Researcher: The target is a DUF4468 domain-containing protein from Flavobacteriaceae, possibly just one domain of it: MNKIFILFSLVSVLTFGQENYNFQIVNNQLEWQYVYETEMTKSEIEGLLKSNGIFKNLSINENLITGNIENISADYKGAGKTLMGTSFYVLNSTINGFFMFEFKDGKYRISLNGINLRTTNESSYGVISIASANAINPLSAYVIKNSKLRNVFLSNGDAKIYNHTFYTLFDFSKYQIKTTDW

The starting design is a 69-residue minibinder: DDDDEERIREAYVRFLKAADKNGFNADEAMDILLDLMDAKVERGEPVNMVYVLLEAIEEVERRARERRQ

Predicted starting complex, target first:
Amino acid sequence: MNKIFILFSLVSVLTFGQENYNFQIVNNQLEWQYVYETEMTKSEIEGLLKSNGIFKNLSINENLITGNIENISADYKGAGKTLMGTSFYVLNSTINGFFMFEFKDGKYRISLNGINLRTTNESSYGVISIASANAINPLSAYVIKNSKLRNVFLSNGDAKIYNHTFYTLFDFSKYQIKTTDW
Amino acid sequence: DDDDEERIREAYVRFLKAADKNGFNADEAMDILLDLMDAKVERGEPVNMVYVLLEAIEEVERRARERRQ
Repeated sequence: MNKIFILFSLVSVLTFGQENYNFQIVNNQLEWQYVYETEMTKSEIEGLLKSNGIFKNLSINENLITGNIENISADYKGAGKTLMGTSFYVLNSTINGFFMFEFKDGKYRISLNGINLRTTNESSYGVISIASANAINPLSAYVIKNSKLRNVFLSNGDAKIYNHTFYTLFDFSKYQIKTTDW
Repeated sequence: DDDDEERIREAYVRFLKAADKNGFNADEAMDILLDLMDAKVERGEPVNMVYVLLEAIEEVERRARERRQ
């Protein structure tokens, strides 16, 4: 086998590693999924979820925690995006979703489904018949075309904004307490 | 940033009014806009939200004219 072909194949695999920003289409539905490494136990994460008003309707099973997030704002600045370069549906909405935590030794997997956008209540929308204040639409309605993620979602920074927003929301590493000597 | 946010909102409201006036529902209007944005990305063009919204107004008006024949 030619060594040049092997090296070229490895470069190609590395190039594709960031394309979908942890979004995928599962059974015609949009899903965001990520795996965090952690030293925290399920019980510790459960406690953080219960103590935080962002995480609602918790259902706790042996290796599974489900619930809802509601009224989350997309953090386009934290993702390094400017206002003008951010799509209208990202700016003009808050986010609701259904999450699922799955636990294994040293890690948890978060799956976010049923991602819905609630149009923010802006003064001008109430008089336009096709623009309803507080309308709720699935994120998939903006980002899926012909069973594929739209190029503008992936390439123009919208996927990056949502990925950053969700990653930050479910990253509990900031609550880890290191033992210090005294 | 406040001025830019207001410019985008103003353009979006104008687009929605144009789509409504020309008989498009919300889903059709969104598809027109998102398809234009996809086309810009495919051509390697920047997506400026104010400019693409103005283009979308022209597109809904063009489609309405074609329906009237």

How does it sit?

Modeller: All structures and outcomes here are computed, not measured. The binder's first helix lies along target Leu83, Met84, Phe88, Tyr125 and Ile128. Its second meets target Phe88, Tyr89, Tyr142 and Val152, with aspartates pairing with Lys145 and Arg150. The following loop and third helix reach target Asn156 and the stretch around Met84. This design is our first template, the running best that receives each set of replacements.

Researcher: What comes of arginine 7 to valine and tyrosine 12 to leucine, in the first helix?

Modeller: The pair is predicted to be neutral. Binder Arg7 only grazed target Met84, so valine has little to lose. Leu12 keeps target Phe88 but lets go of Tyr125, suggesting that this aromatic contact is dispensable here.

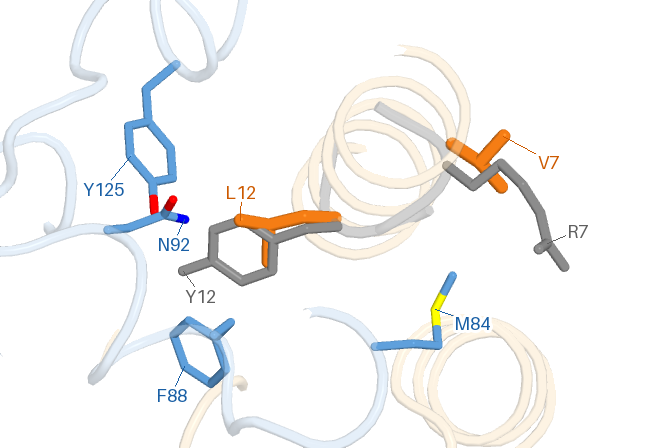
Tyrosine 12 to leucine and arginine 7 to valine near target Phe88 and Tyr125, with old side chains gray, new ones orange and target residues blue. Throughout, dashed lines are the polar contacts of just the one model drawn; some don't hold up in repeat predictions, and the text doesn't count them.

Researcher: And aspartate 1 to serine with glutamate 5 to arginine?

Modeller: Predicted affinity holds steady. Binder position 1 stays marginal. Arg5 keeps target Leu83 and hydrogen-bonds to the Leu91 backbone, but binder Asp20 loses its bond to the target Ser129 backbone, so gains and losses may cancel.

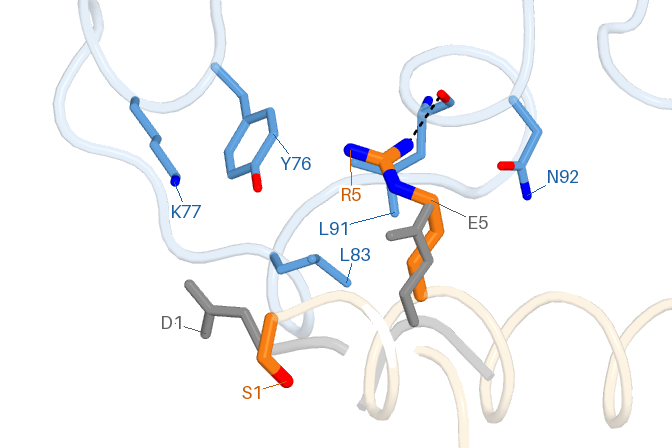
Glutamate 5 to arginine and aspartate 1 to serine, near target Leu83 and Leu91.

Researcher: Methionine 37 to tyrosine, with valine 47 to serine?

Modeller: This variant is predicted to weaken binding greatly. Binder Tyr37 still meets target Val152, while Ser47 trades packing against target Asn156 for a hydrogen bond. A rigid ring may fit poorly, or the loop may need a nonpolar side chain; the contacts don't decide.

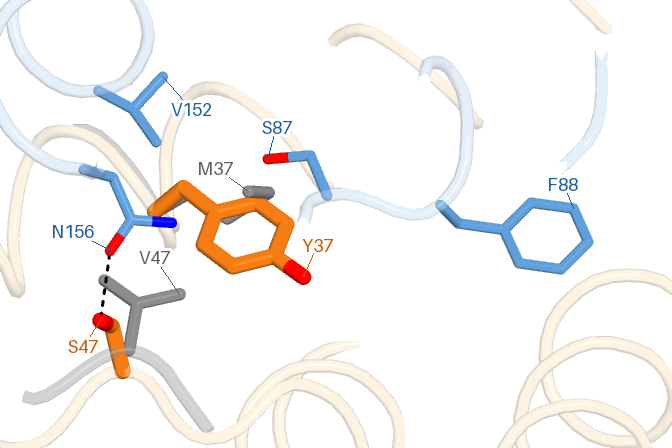
Methionine 37 to tyrosine and valine 47 to serine, near target Val152 and Asn156.

Researcher: What about tyrosine 12 to histidine, leucine 33 to threonine and leucine 34 to glutamate?

Modeller: Predicted affinity falls sharply. Binder His12 keeps the tyrosine's partners and adds a hydrogen bond to target Tyr125. However, Thr33 leaves target Phe88, and Glu34 loses target Tyr142 while retaining Tyr89 and Arg150. Making both leucines polar probably uncovers aromatic surface that they had shielded from water.

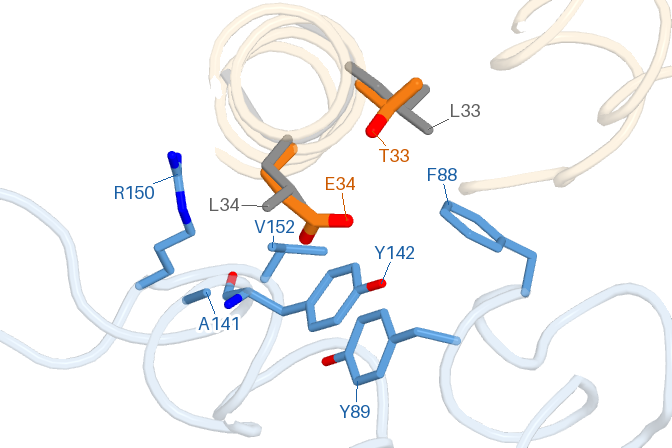
Leucine 34 to glutamate and leucine 33 to threonine, near target Phe88, Tyr89 and Tyr142.

Researcher: Suppose leucine 34 to glutamate comes with alanine 19 to glycine and alanine 26 to glutamate.

Modeller: That is predicted to be strongly deleterious, and no reliable bound arrangement emerges. Both binder alanines only brushed target Ile130, whereas Leu34 nestled among target Tyr89, Tyr142 and Arg150. Burying a charge there is a plausible cause, though glycine could also loosen the first helix.

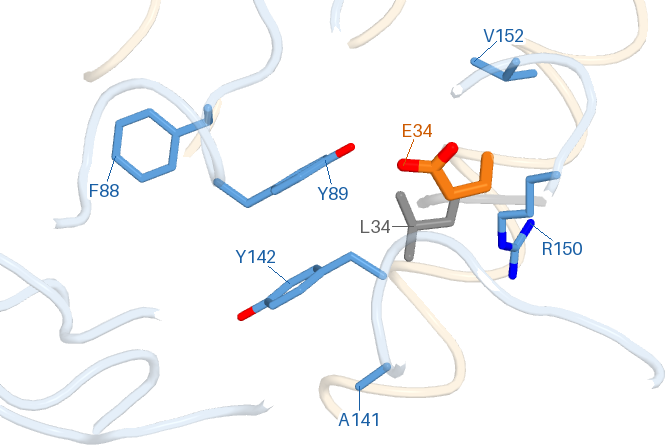
Leucine 34 to glutamate, with target Tyr89, Tyr142 and Arg150.

Researcher: Phenylalanine 24 to methionine, alanine 26 to valine and valine 41 to glutamine?

Modeller: Together they are predicted to weaken binding. Binder Met24 loses a faint touch on target Ile130, which Val26 now covers, and Gln41 adds target Ser155 to Asn151 and Val152. Elsewhere, binder Leu34 slips off target Tyr89 and binder Val47 off Asn156, which may outweigh those additions.

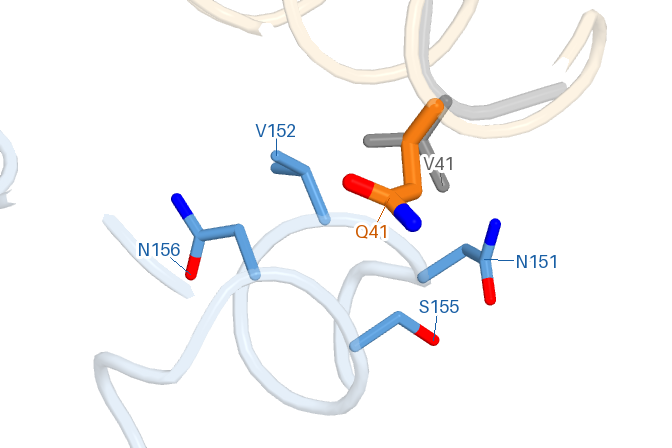
Valine 41 to glutamine, beside target Asn151, Val152 and Ser155.

Researcher: How do aspartate 4 to glutamate, isoleucine 8 to lysine and leucine 16 to alanine fare?

Modeller: Predicted affinity drops steeply. Binder Glu4 stays on target Met84. Lys8 exchanges packing against target Leu83 and Met84 for a bond to the Leu83 backbone and contact with Phe88, and Ala16 hardly reaches target Ile128. The binder shifts, and its Asp20 releases target Ser129. The first helix seems to need its nonpolar anchors.

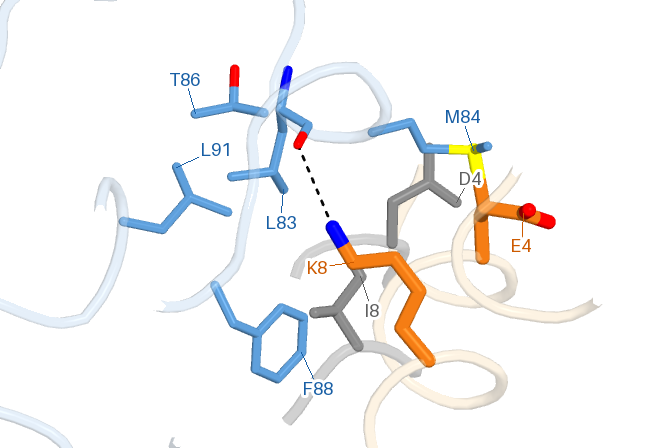
Isoleucine 8 to lysine and aspartate 4 to glutamate, near target Leu83, Met84 and Phe88.

Researcher: Methionine 30 to arginine, with asparagine 48 to glutamate?

Modeller: The variant is predicted to be highly deleterious, with no dependable placement on the target. Binder Met30 lay against target Phe88 and Tyr142, and binder Asn48 against Met84. Each replacement brings charge to a largely nonpolar neighborhood, so either could be responsible.

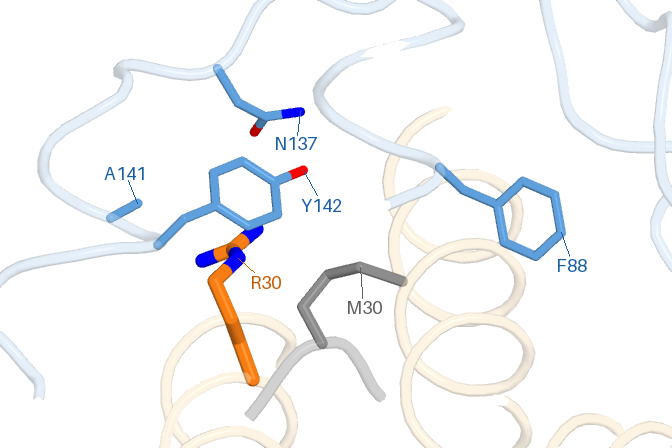
Methionine 30 to arginine, near target Phe88, Ala141 and Tyr142.

Researcher: And methionine 30 to arginine with valine 47 to methionine?

Modeller: Predicted affinity rises, and this becomes the template. Binder Arg30 gives up target Phe88 but rests along Ala141 and Tyr142 and hydrogen-bonds to the Ala141 backbone. Arginine suits such a site, offering a hydrocarbon stem and a donor tip. Met47 preserves the contact with target Asn156. Credit can't be divided, but Glu48 now looks the likelier problem in the previous variant.

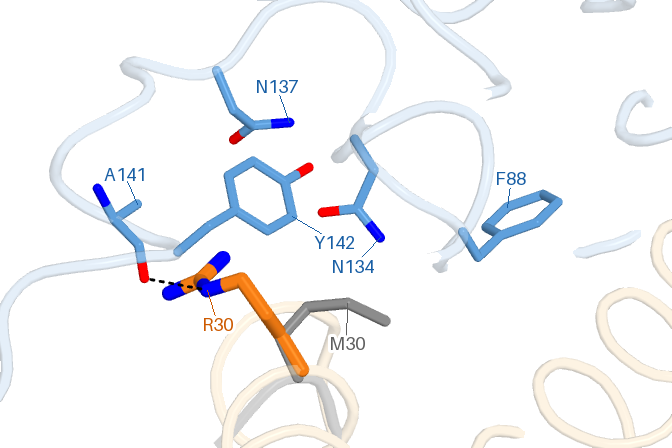
Methionine 30 to arginine, with target Asn137, Ala141 and Tyr142.

Researcher: Aspartate 31 to glutamate, leucine 34 to glycine and methionine 49 to glutamine?

Modeller: They are predicted to weaken binding severely, and the docking becomes uncertain. In the template, binder Asp31 pairs with target Arg150, and binder Met49 lies across target Thr86, Ser87 and Phe88. Glycine is my main suspect, since it removes the side chain between the target's Tyr89 and Tyr142 and favors helices poorly.

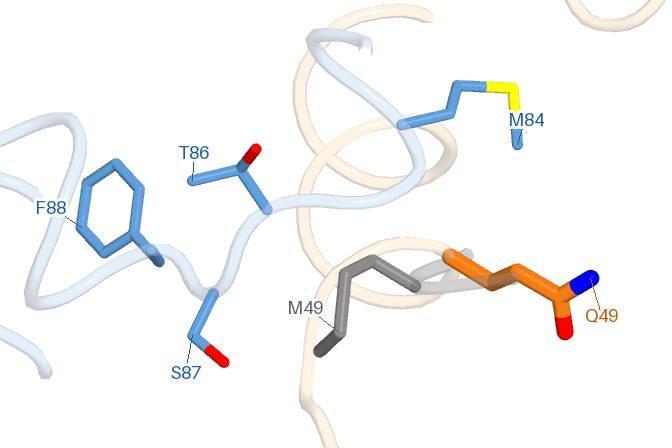
Methionine 49 to glutamine, near target Thr86, Ser87 and Phe88.

Researcher: What happens with isoleucine 8 to valine, alanine 19 to asparagine and arginine 30 to glutamate?

Modeller: Predicted affinity falls. Binder Val8, being shorter, misses target Leu83, and Asn19 stays peripheral. Glu30 retains target Tyr142 but loses Ala141, as a carboxylate cannot donate a hydrogen bond to a backbone carbonyl. Either loss could contribute.

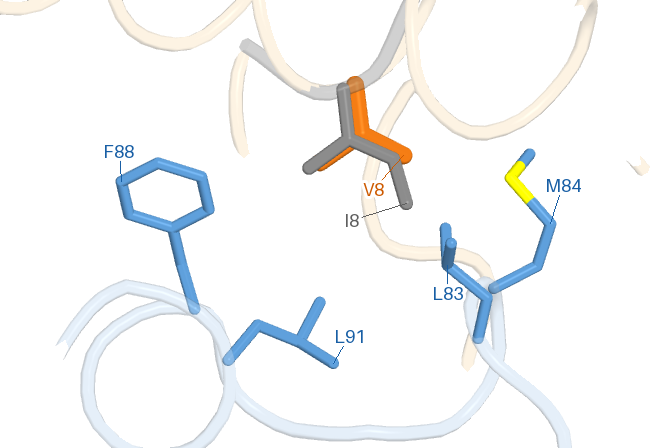
Isoleucine 8 to valine, beside target Leu83, Met84 and Phe88.

Researcher: Valine 13 to tyrosine, with methionine 49 to glutamine?

Modeller: This is predicted to be neutral, so the template stays. Binder Tyr13 keeps target Tyr125, adds Ile128 and bonds to the Asn121 backbone. Gln49 maintains the backbone pairing with target Met84 and swaps packing against Phe88 for a bond to its backbone. That tolerance supports suspecting Gly34 earlier.

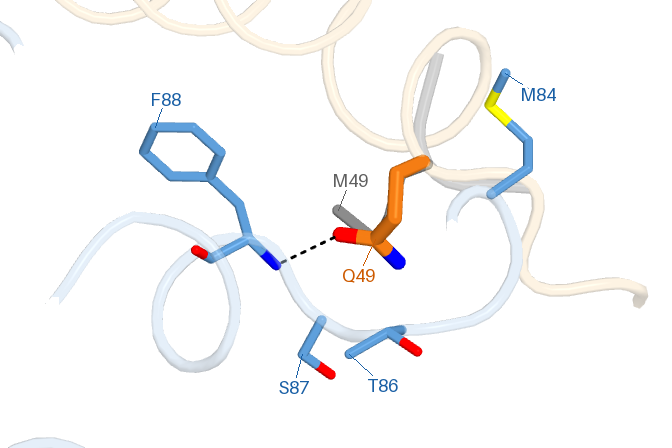
Methionine 49 to glutamine, with target Met84, Ser87 and Phe88.

Researcher: Glutamate 5 to phenylalanine, methionine 37 to glutamine and proline 46 to glutamate?

Modeller: The combination is predicted to be beneficial and becomes the template. Binder Glu5 scarcely reached target Leu83, while Phe5 covers both Leu83 and Phe88, and binder Arg9 also settles against Phe88. Gln37 keeps target Val152 and turns methionine's packing against Ser87 into a hydrogen bond. Position 46 has no lasting target contact either way. The ring and the amide both suit their neighbors, but neither is tested alone.

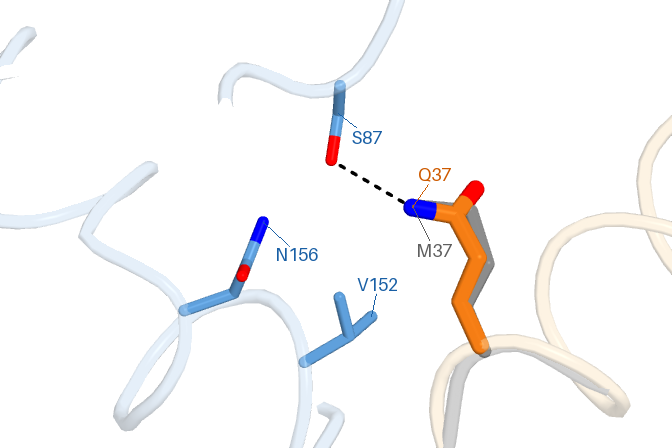
Methionine 37 to glutamine, near target Ser87 and Val152.

Researcher: Tyrosine 12 to leucine, with leucine 34 to tyrosine?

Modeller: Here predicted affinity falls a long way. Both binder positions keep their partners, and Tyr34 adds a backbone hydrogen bond to target Arg150. Yet binder Ile8 leaves target Leu83, Gln37 loses its bond to Ser87, and Met47 leaves Asn156. Since Leu12 was tolerated on an earlier template, the bulky Tyr34 may be displacing the binder.

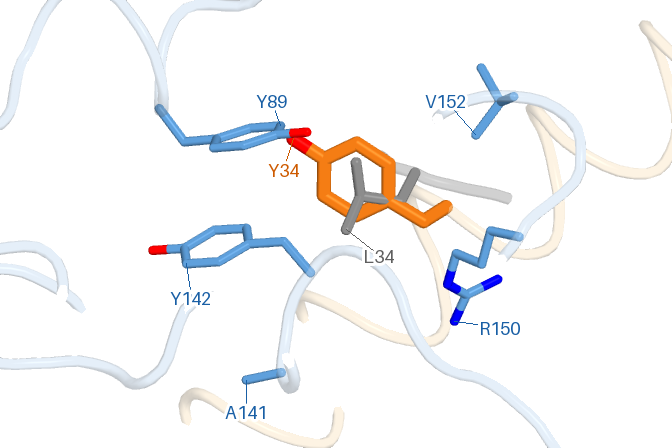
Leucine 34 to tyrosine, among target Tyr89, Tyr142 and Arg150.

Researcher: Aspartate 1 to serine, arginine 9 to asparagine and valine 13 to phenylalanine?

Modeller: Predicted binding is essentially unchanged. Binder Ser1 remains marginal. Asn9 keeps target Phe88 and bonds to Asn121 instead of Ser124, while Phe13 spreads from target Tyr125 onto Ser123 and Ile128. This edge appears to accept larger rings without rewarding them.

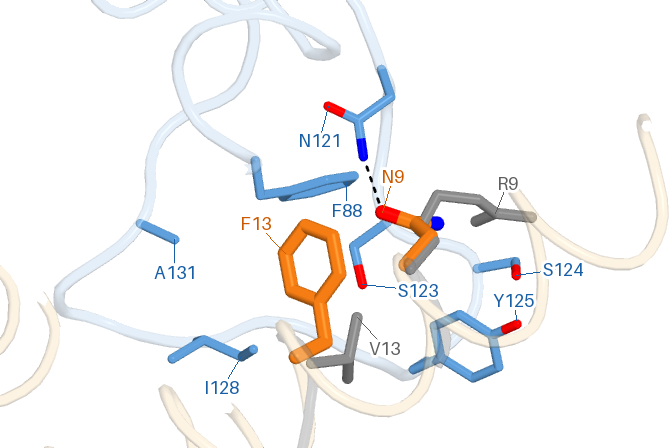
Valine 13 to phenylalanine and arginine 9 to asparagine, near target Asn121, Tyr125 and Ile128.

Researcher: Aspartate 1 to glycine, with glutamate 42 to arginine?

Modeller: Both together are predicted to be neutral. Binder Gly1 drops a slight contact with target Leu83, and Arg42, like the glutamate, only skims target Asn151. Even a charge reversal seems to matter little that far out.

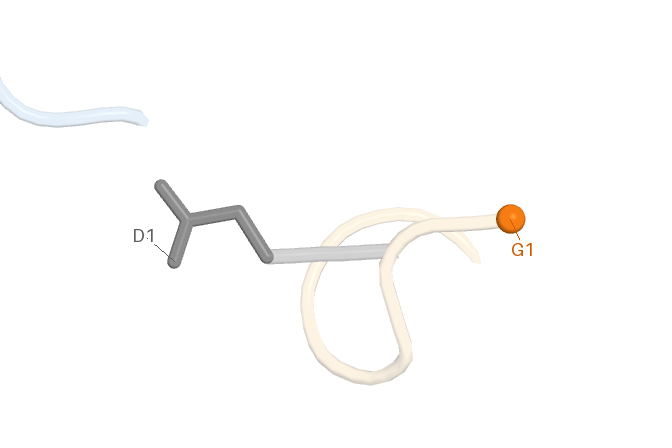
Aspartate 1 to glycine, with the old binder laid onto the new pose and no target residue close enough to draw.

Researcher: Phenylalanine 5 to tyrosine, glutamate 42 to valine and methionine 47 to phenylalanine?

Modeller: Predicted affinity stays level, and the template stands. Binder Tyr5 covers target Leu83 and Phe88 as before, Val42 sits closer against target Asn151, and Phe47 adds Gly85 to Asn156. Possibly offsetting this, binder Asn48 loses target Met84 and binder Met49 loses Thr86.

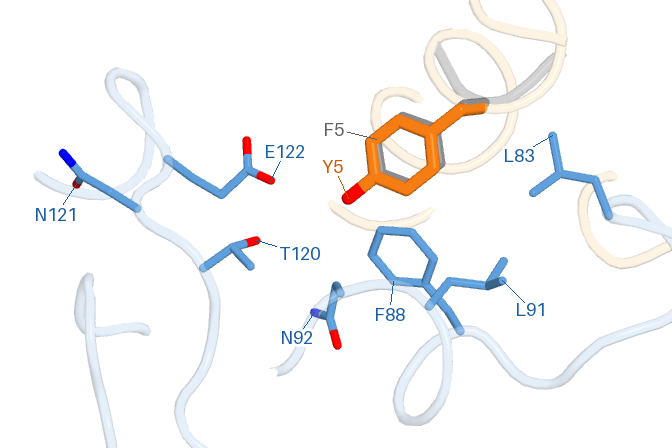
Phenylalanine 5 to tyrosine, near target Leu83 and Phe88.

Researcher: Which design is best overall?

Modeller: The one carrying Phe5, Arg30, Gln37, Glu46 and Met47: DDDDFERIREAYVRFLKAADKNGFNADEARDILLDLQDAKVERGEEMNMVYVLLEAIEEVERRARERRQ

Its interface is modelled with confidence, and it is predicted to bind far more strongly than the starting design.

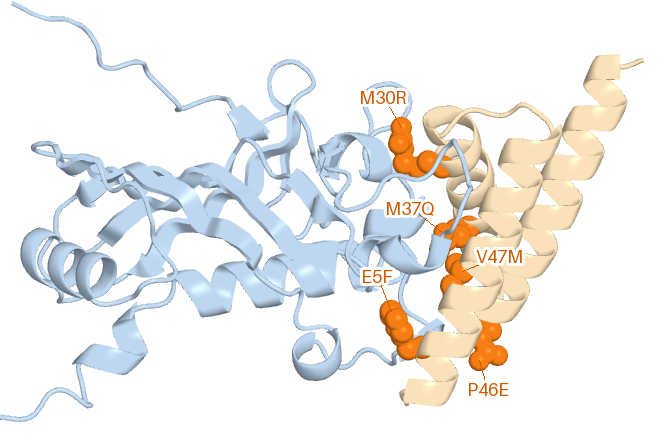
The final complex, target pale blue and binder pale orange, with side chains that differ from the start as orange spheres.

Researcher: So what does this target want from a binder?

Modeller: The predictions favor a nonpolar face on the first helix: a ring at binder position 5 and isoleucine at 8 against target Leu83 and Phe88, and leucine at 16 against Ile128. On the second helix they favor leucine at 34 between target Tyr89 and Tyr142, arginine at 30 reaching the Ala141 backbone, and glutamine at 37 beside Ser87. Binder Asp31, Asp35 and Asp38 pair with target Arg150, though their necessity isn't established. A sizeable nonpolar residue at binder position 47 suits the contact with target Asn156, while positions 1, 13 and 42 are permissive.

The predictions disfavor variants with glutamate, glycine or tyrosine at binder position 34, lysine at 8, alanine at 16, tyrosine at 37, serine at 47 or glutamate at 48, although each came with other replacements. Above all, they argue against gaining a hydrogen bond at the cost of established nonpolar packing across the interface.